# Minibinder variants against the antitoxin Xre

The target is the antitoxin Xre from Yersinia enterocolitica serotype O:8 / biotype 1B.

Target sequence: MRAYHPTPATKTRALWREIGLPASRGTVLVDSIKMGFSVDVIDSIHLWASIPKAEILRATGIPSRSLTRRRTHDGRFTPEESERIARFVRVMDAAVDLFGGDKGKAITWMSTPIKGLGHRSPDSLLETETGALEVCDLIGRLEHGVFS

Starting binder: SKELEELKKLMDAFGISKKNQRKFLKLREKLFKDLKKAKTLDEFLEVLRKFRERVHKIFTKDISPKEAKEAIYNLMRIMQPSIYEILKPILYN

Here is the predicted structure of the unmutated complex.
């Protein structure tokens, strides 16, 4: 849970820079997605979150063979794959915010079955836009219902 | 307790009368009882919404509606750790 203070915008955006992305939103992010994220972004997420690379690929719906292919070709994900990664990072960032910057609690929550999600974990729903919207809606309800 | 002291200091700083501070503390006691009875996330959040509404009506007797919203926001932030402990079983059970 977030503590007594309002969320500083600069602290939330640190995740995006640490994983090698130039921005968390806007046309800069759009251009980065169209160009394709570096495959190194998976390694950066792994190091930042201490989540196995296989689980990041599963949560984003990217087959491990696709990662291998990208590494040996131009080292970049497709725009579609990059959108899925951005979606995963955005939800992770929102979960960290929900827990007041506590990365450990956010990661645990993301992997824990939630009654309001039909006993599914948030990270199991991010392969589709619909599932990600359900997770974001839950985060928003908790944020507004507890804090507003 | 520390939480109660922080709540009282905040209400003093916003200019909430002692009478209405006592009404707030009674509503807070009812809030925690009702939160513990909630079985679903929807019920839990509805209890919080009703609490904020009732507190707003009390506070606007002493201060402006804008100031009341600010006060309630900060009071909710002070109570957040206690509220979260009650919320945990609903999220995971």

All structures and binding outcomes here are computed predictions, not measurements.

## Leu45 to Phe and Gln80 to Lys

Predicted binding deteriorates after Leu45 to Phe and Gln80 to Lys. In the starting binder, Leu45 on helix 3 rests against target Arg141 and Gly145, and Gln80 on helix 4 against target Phe147. The variant has no reliable pose, so neither mutation can be singled out, and the start remains the working design.

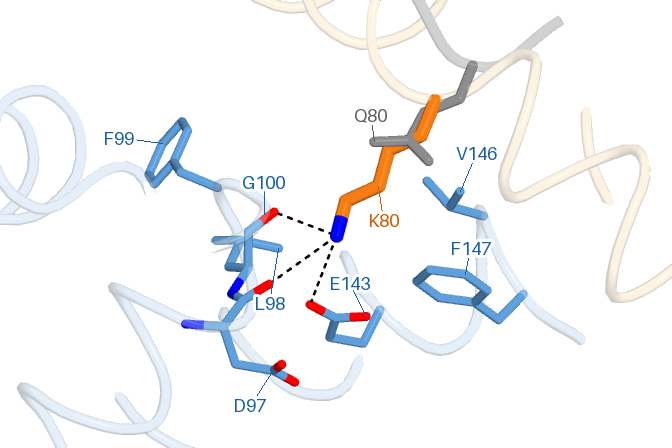
Gln80 to Lys near target Phe99 and Phe147, with the old side chain gray, the new one orange and target residues blue. In every panel, a dashed line is a polar contact in that particular model; the discussion ignores those that don't recur across predictions.

## Leu45 to Asn and Tyr84 to Ser

Leu45 to Asn with Tyr84 to Ser seems to diminish predicted affinity. Small polar side chains replace the leucine and the helix 4 tyrosine that covers target Phe99. Lost hydrophobic packing is a plausible cause, though the modelled complex is too uncertain to show it.

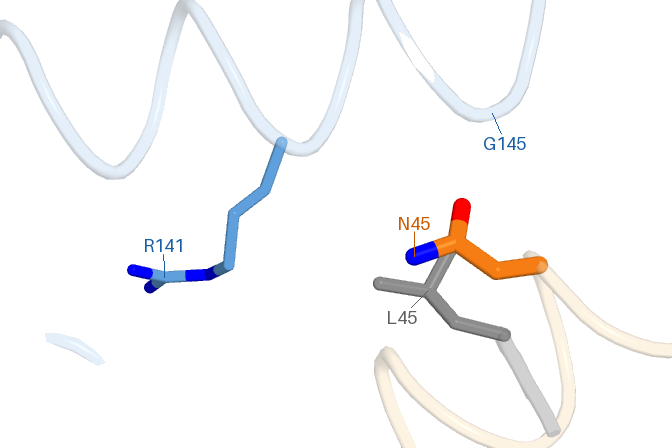
Leu45 to Asn beside target Arg141 and Gly145.

## Gln80 to Leu and Tyr84 to Met

For Gln80 to Leu with Tyr84 to Met, the computed verdict is improved binding. Leu80 keeps the contact with target Phe147 and adds Val146, while Met84 stays on target Phe99. The pose shifts, bringing binder Met76 onto Phe147. Leucine probably suits this nonpolar patch better than an amide, but the gain belongs to the pair. Both mutations enter the working design.

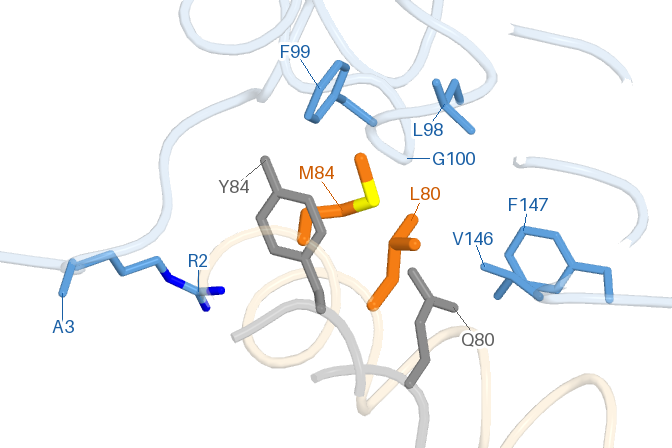
Gln80 to Leu and Tyr84 to Met with target Phe99, Val146 and Phe147.

## Leu45 to Phe and Leu80 to Gln

Leu45 to Phe with Leu80 to Gln gives a binder predicted to be looser than the working design. Phe45 trades target Arg141 for Leu142 and Gly145. Gln80 hydrogen bonds to the backbone of target Asp97 and Leu98 but leaves Val146, as does binder Met76. The new hydrogen bonds may not repay that lost packing.

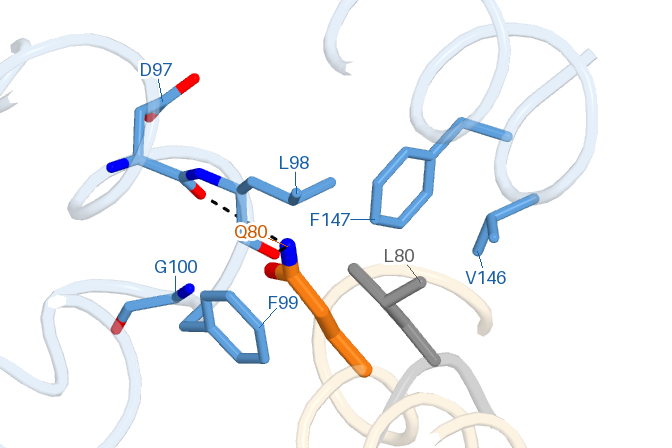
Leu80 to Gln among target Asp97, Leu98, Val146 and Phe147.

## Leu45 to Phe and Pro81 to Asp

Against the working design, Leu45 to Phe with Pro81 to Asp wins on predicted affinity by a wide margin. Where Leu45 touches only target Arg141, Phe45 also covers Leu142 and Gly145. Pro81 on helix 4 has no steady partner, whereas Asp81 forms a salt bridge with target Lys105.

Binder Arg52 and Arg77 also gain hydrogen bonds to the target backbone. Since Phe45 appears in two earlier losing variants, the charge pair is an attractive explanation, though it is not isolated. Both mutations are carried forward.

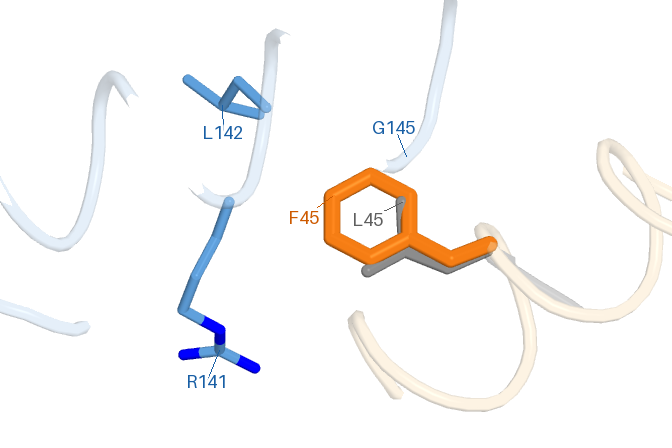
Leu45 to Phe with target Arg141, Leu142 and Gly145, the old binder laid onto the new pose.

## Met84 to Phe

With Met84 to Phe, modelled binding gets better. Methionine contacts target Phe99, and phenylalanine keeps that contact while reaching Trp109. A rigid, nonpolar ring probably fits this aromatic surface better than a flexible chain does. Although binder Ile83 slips off target Val146, this single mutation brings a net gain and joins the working design.

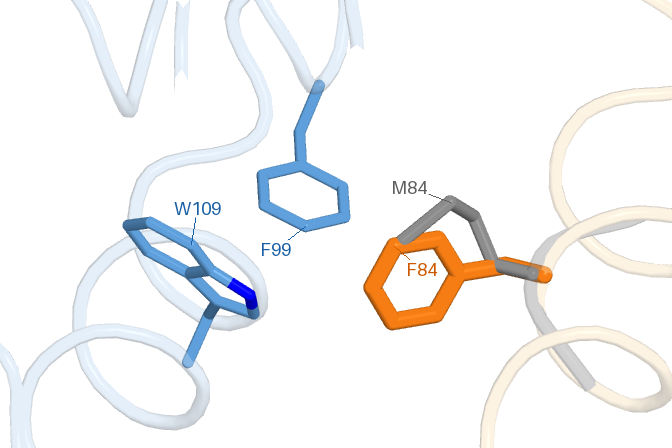
Met84 to Phe beside target Phe99 and Trp109.

## Phe14 to Met and Arg52 to Tyr

After Phe14 to Met and Arg52 to Tyr, predicted binding deteriorates sharply. In the working design, Phe14 on helix 1 lies against target Tyr4, and Arg52 on helix 3 hydrogen bonds to the backbone of target Gly145, Val146 and Ser148. Tyrosine cannot reproduce arginine's spread of donors, which may be why no dependable pose emerges.

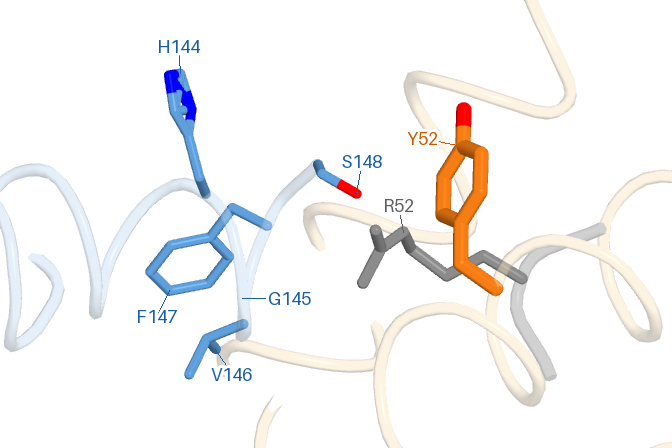
Arg52 to Tyr beside the target stretch from His144 to Ser148.

## Phe14 to Gln and Arg52 to Val

Phe14 to Gln with Arg52 to Val appears to diminish computed affinity greatly. Glutamine removes the ring facing target Tyr4, and valine's short side chain offers no hydrogen bonds to the target's C-terminal backbone. The binder's placement is again uncertain. Both Arg52 replacements come with a Phe14 mutation, so their costs cannot be separated.

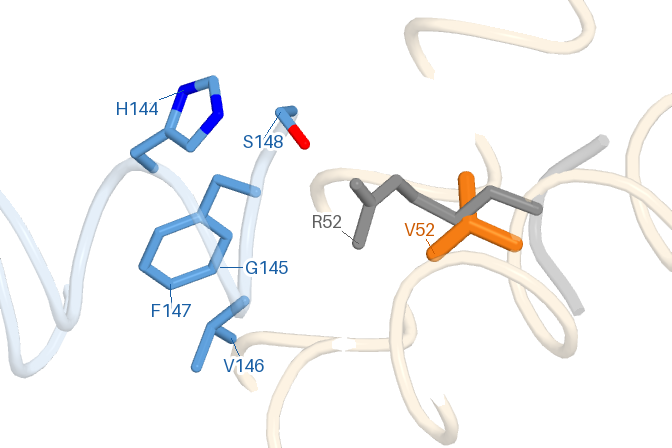
Arg52 to Val with target Gly145, Val146, Phe147 and Ser148.

## Phe14 to Gln and Asp81 to Gln

The predicted verdict on Phe14 to Gln with Asp81 to Gln is much worse binding. Gln14 loses target Tyr4, and neutral Gln81 only grazes target Lys105, with no salt bridge. Binder Arg77 also loses its hydrogen bonds to the backbone of target Asp97 and Leu98. This fits a role for negative charge at position 81, although Gln14 may share the blame.

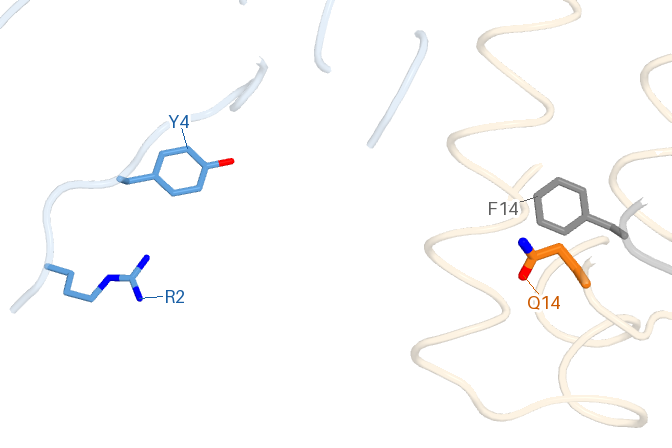
Phe14 to Gln near target Arg2 and Tyr4.

## Leu10 to Ile and Phe45 to Tyr

Leu10 to Ile with Phe45 to Tyr yields a binder expected to be far looser than the working design. Leu10 on helix 1 normally meets target Tyr4, and Phe45 covers target Arg141, Leu142 and Gly145. An added hydroxyl could be hard to bury there, and isoleucine's branching could disturb helix 1, but there is no trustworthy pose to check either idea.

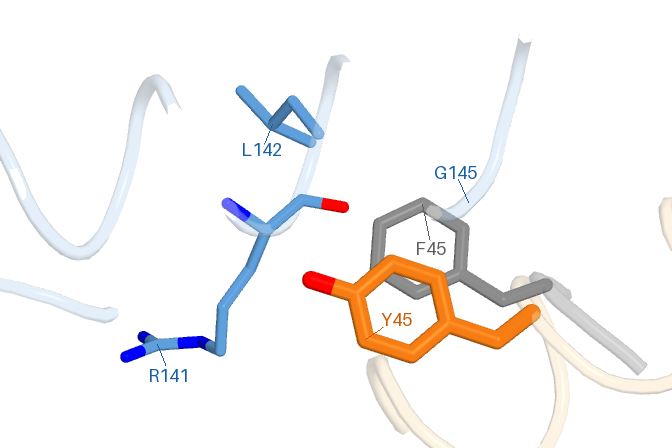
Phe45 to Tyr with target Arg141, Leu142 and Gly145.

## Leu48 to Ala and Asp81 to Pro

The variant with Leu48 to Ala and Asp81 to Pro loses heavily on predicted affinity. Alanine shortens the helix 3 side chain that meets target Val146. Proline removes the charge paired with target Lys105 and may strain helix 4. No convincing complex is modelled, leaving each mutation's share open.

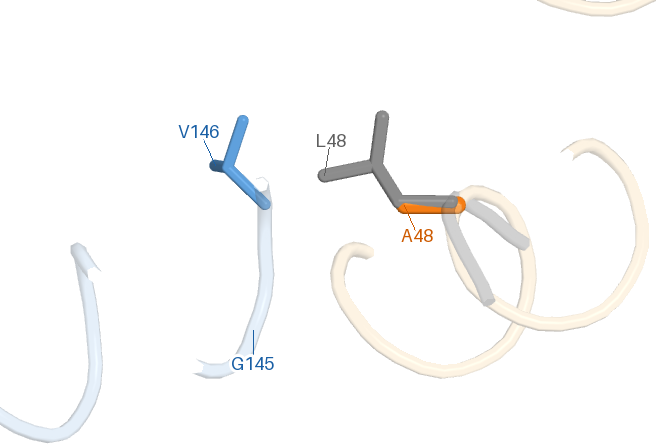
Leu48 to Ala beside target Gly145 and Val146.

## Gly15 to Asp

With Gly15 to Asp, predicted binding stays about where it was. This loop glycine only brushes target Arg2, whereas aspartate rests on target Ala3 and hydrogen bonds to its backbone. Binder Glu67 also gains a salt bridge with Arg2. These additions bring no clear benefit, perhaps because the target's N-terminus is flexible and exposed. The working design keeps glycine.

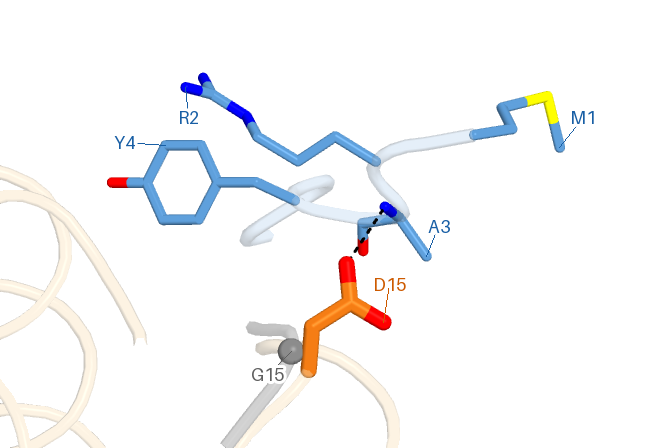
Gly15 to Asp with target Met1, Arg2, Ala3 and Tyr4.

## Gly15 to Asp and Asp42 to Gln

Modelled binding deteriorates after Gly15 to Asp and Asp42 to Gln. Asp15 now hydrogen bonds to the backbone of target Met1. On helix 3, Gln42 gives up aspartate's salt bridge with target Arg141 and finds no lasting replacement. Because Asp15 alone changes little, the lost charge pair is the likelier cause.

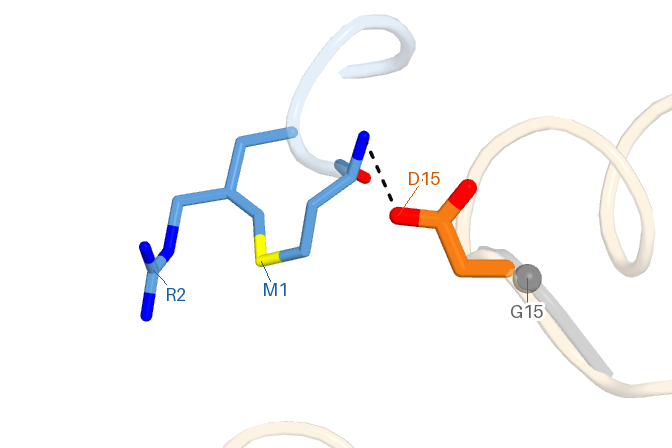
Gly15 to Asp near target Met1 and Arg2.

## Gly15 to Asp and Ile90 to Gln

Gly15 to Asp with Ile90 to Gln seems to reduce predicted affinity severely. Asp15 has no stable partner here, and position 90 on helix 4 only skims target Lys105 with either side chain. Binder Phe14 and Phe84 leave target Tyr4 and Trp109, respectively, but contacts at the mutated positions do not explain so large a drop.

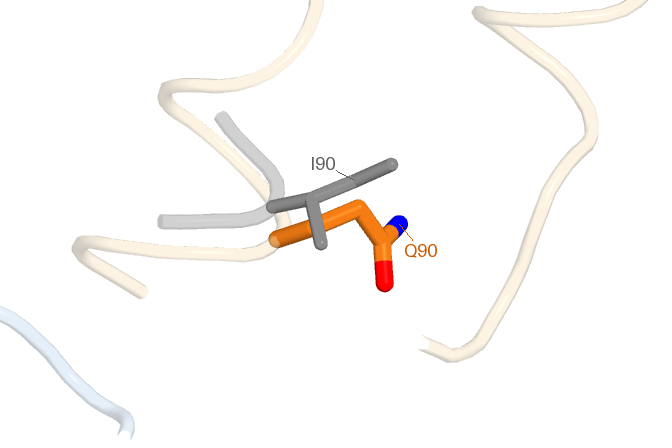
Ile90 to Gln, with no target residue close enough to be drawn.

## Phe45 to Leu and Ile86 to Ala

For Phe45 to Leu with Ile86 to Ala, computed binding holds roughly steady. Leu45 retains target Arg141 and Gly145 but loses Leu142, while position 86 on helix 4 has no regular target contact either way. Leucine thus appears adequate, which points toward Asp81 as the source of the earlier joint gain. Neither mutation is kept.

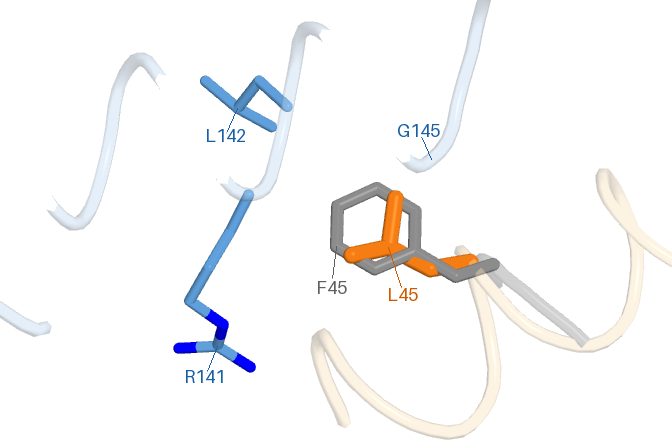
Phe45 to Leu with target Arg141, Leu142 and Gly145.

## Ile63 to Tyr and Arg77 to Val

Ile63 to Tyr with Arg77 to Val is predicted to make a far looser binder. Loop residue Ile63 hardly reaches target Arg2, whereas tyrosine covers Met1, Arg2 and Ala3. Val77 on helix 4 contacts target Phe99, Gly100 and Phe147 but lacks arginine's hydrogen bonds to the Asp97 and Leu98 backbone. The pose shifts, and binder Asp42 and Asp81 lose their salt bridges. Added packing apparently cannot replace these polar contacts.

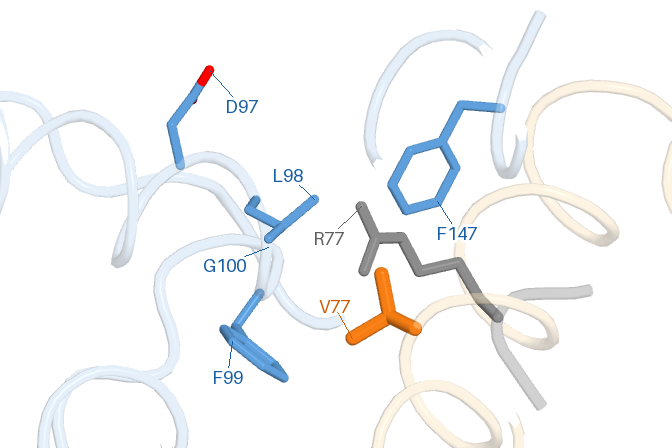
Arg77 to Val among target Asp97, Leu98, Phe99, Gly100 and Phe147.

## Leu48 to Ala

Against the working design, Leu48 to Ala roughly ties on predicted affinity and is not adopted. Leucine sits against target Val146, while alanine only just reaches Gly145 and Val146. This tolerance suggests that Pro81, alone or in combination, drives the earlier loss with Ala48. Binder Phe14 and Phe84 also leave target Tyr4 and Trp109, so those particular contacts seem dispensable here.

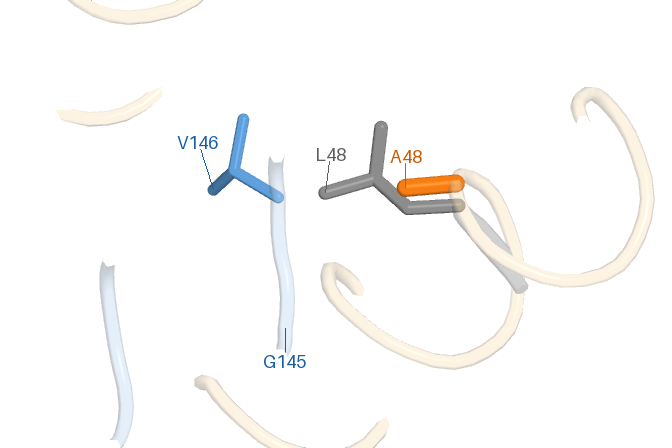
Leu48 to Ala near target Gly145 and Val146.

## Ala13 to Gln and Leu41 to Trp

With Ala13 to Gln and Leu41 to Trp, expected binding gets much worse. Ala13 on helix 1 lies against target Tyr4, and Leu41 on helix 3 lightly touches target Arg141 and Leu142. Both replacements are larger and may crowd the interface, but the pose is too uncertain to confirm a clash.

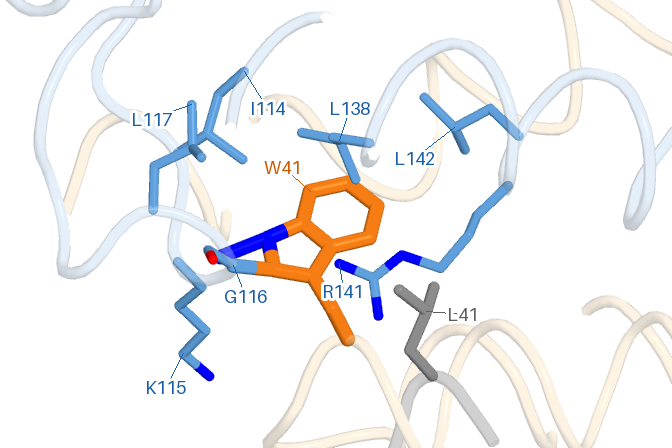
Leu41 to Trp near target Ile114, Lys115, Leu138, Arg141 and Leu142.

## What Xre wants from a binder

The best design overall carries Leu45 to Phe, Gln80 to Leu, Pro81 to Asp and Tyr84 to Phe. It is predicted to bind far better than the start, with a confidently modelled interface.

Final binder: SKELEELKKLMDAFGISKKNQRKFLKLREKLFKDLKKAKTLDEFFEVLRKFRERVHKIFTKDISPKEAKEAIYNLMRIMLDSIFEILKPILYN

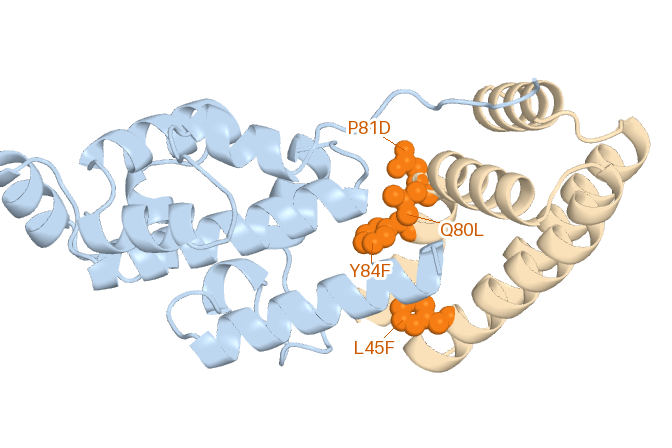
The final complex, with the target pale blue, the binder pale orange and side chains that differ from the start as orange spheres.

The predictions favor a hydrophobic face on binder helices 3 and 4. Leu80 meets target Phe99 and Phe147, Phe84 meets target Phe99 and Trp109, and either Phe or Leu at position 45 covers target Arg141 and Gly145. At the edges, binder Leu10, Ala13 and Phe14 gather around target Tyr4, while binder Leu91 and Tyr92, never varied, hold the target loop from Thr112 to Lys115.

They also favor acidic residues at binder positions 42 and 81, opposite target Arg141 and Lys105, and arginines at 52 and 77 to hydrogen bond with the target backbone. Most of this evidence comes from paired mutations. With that caveat, the predictions argue against removing these charges, placing polar side chains at 14, 45, 80 or 90, and enlarging 13 and 41 together. Position 48 tolerates alanine, and extra contacts with the target's first few residues bring no clear predicted gain.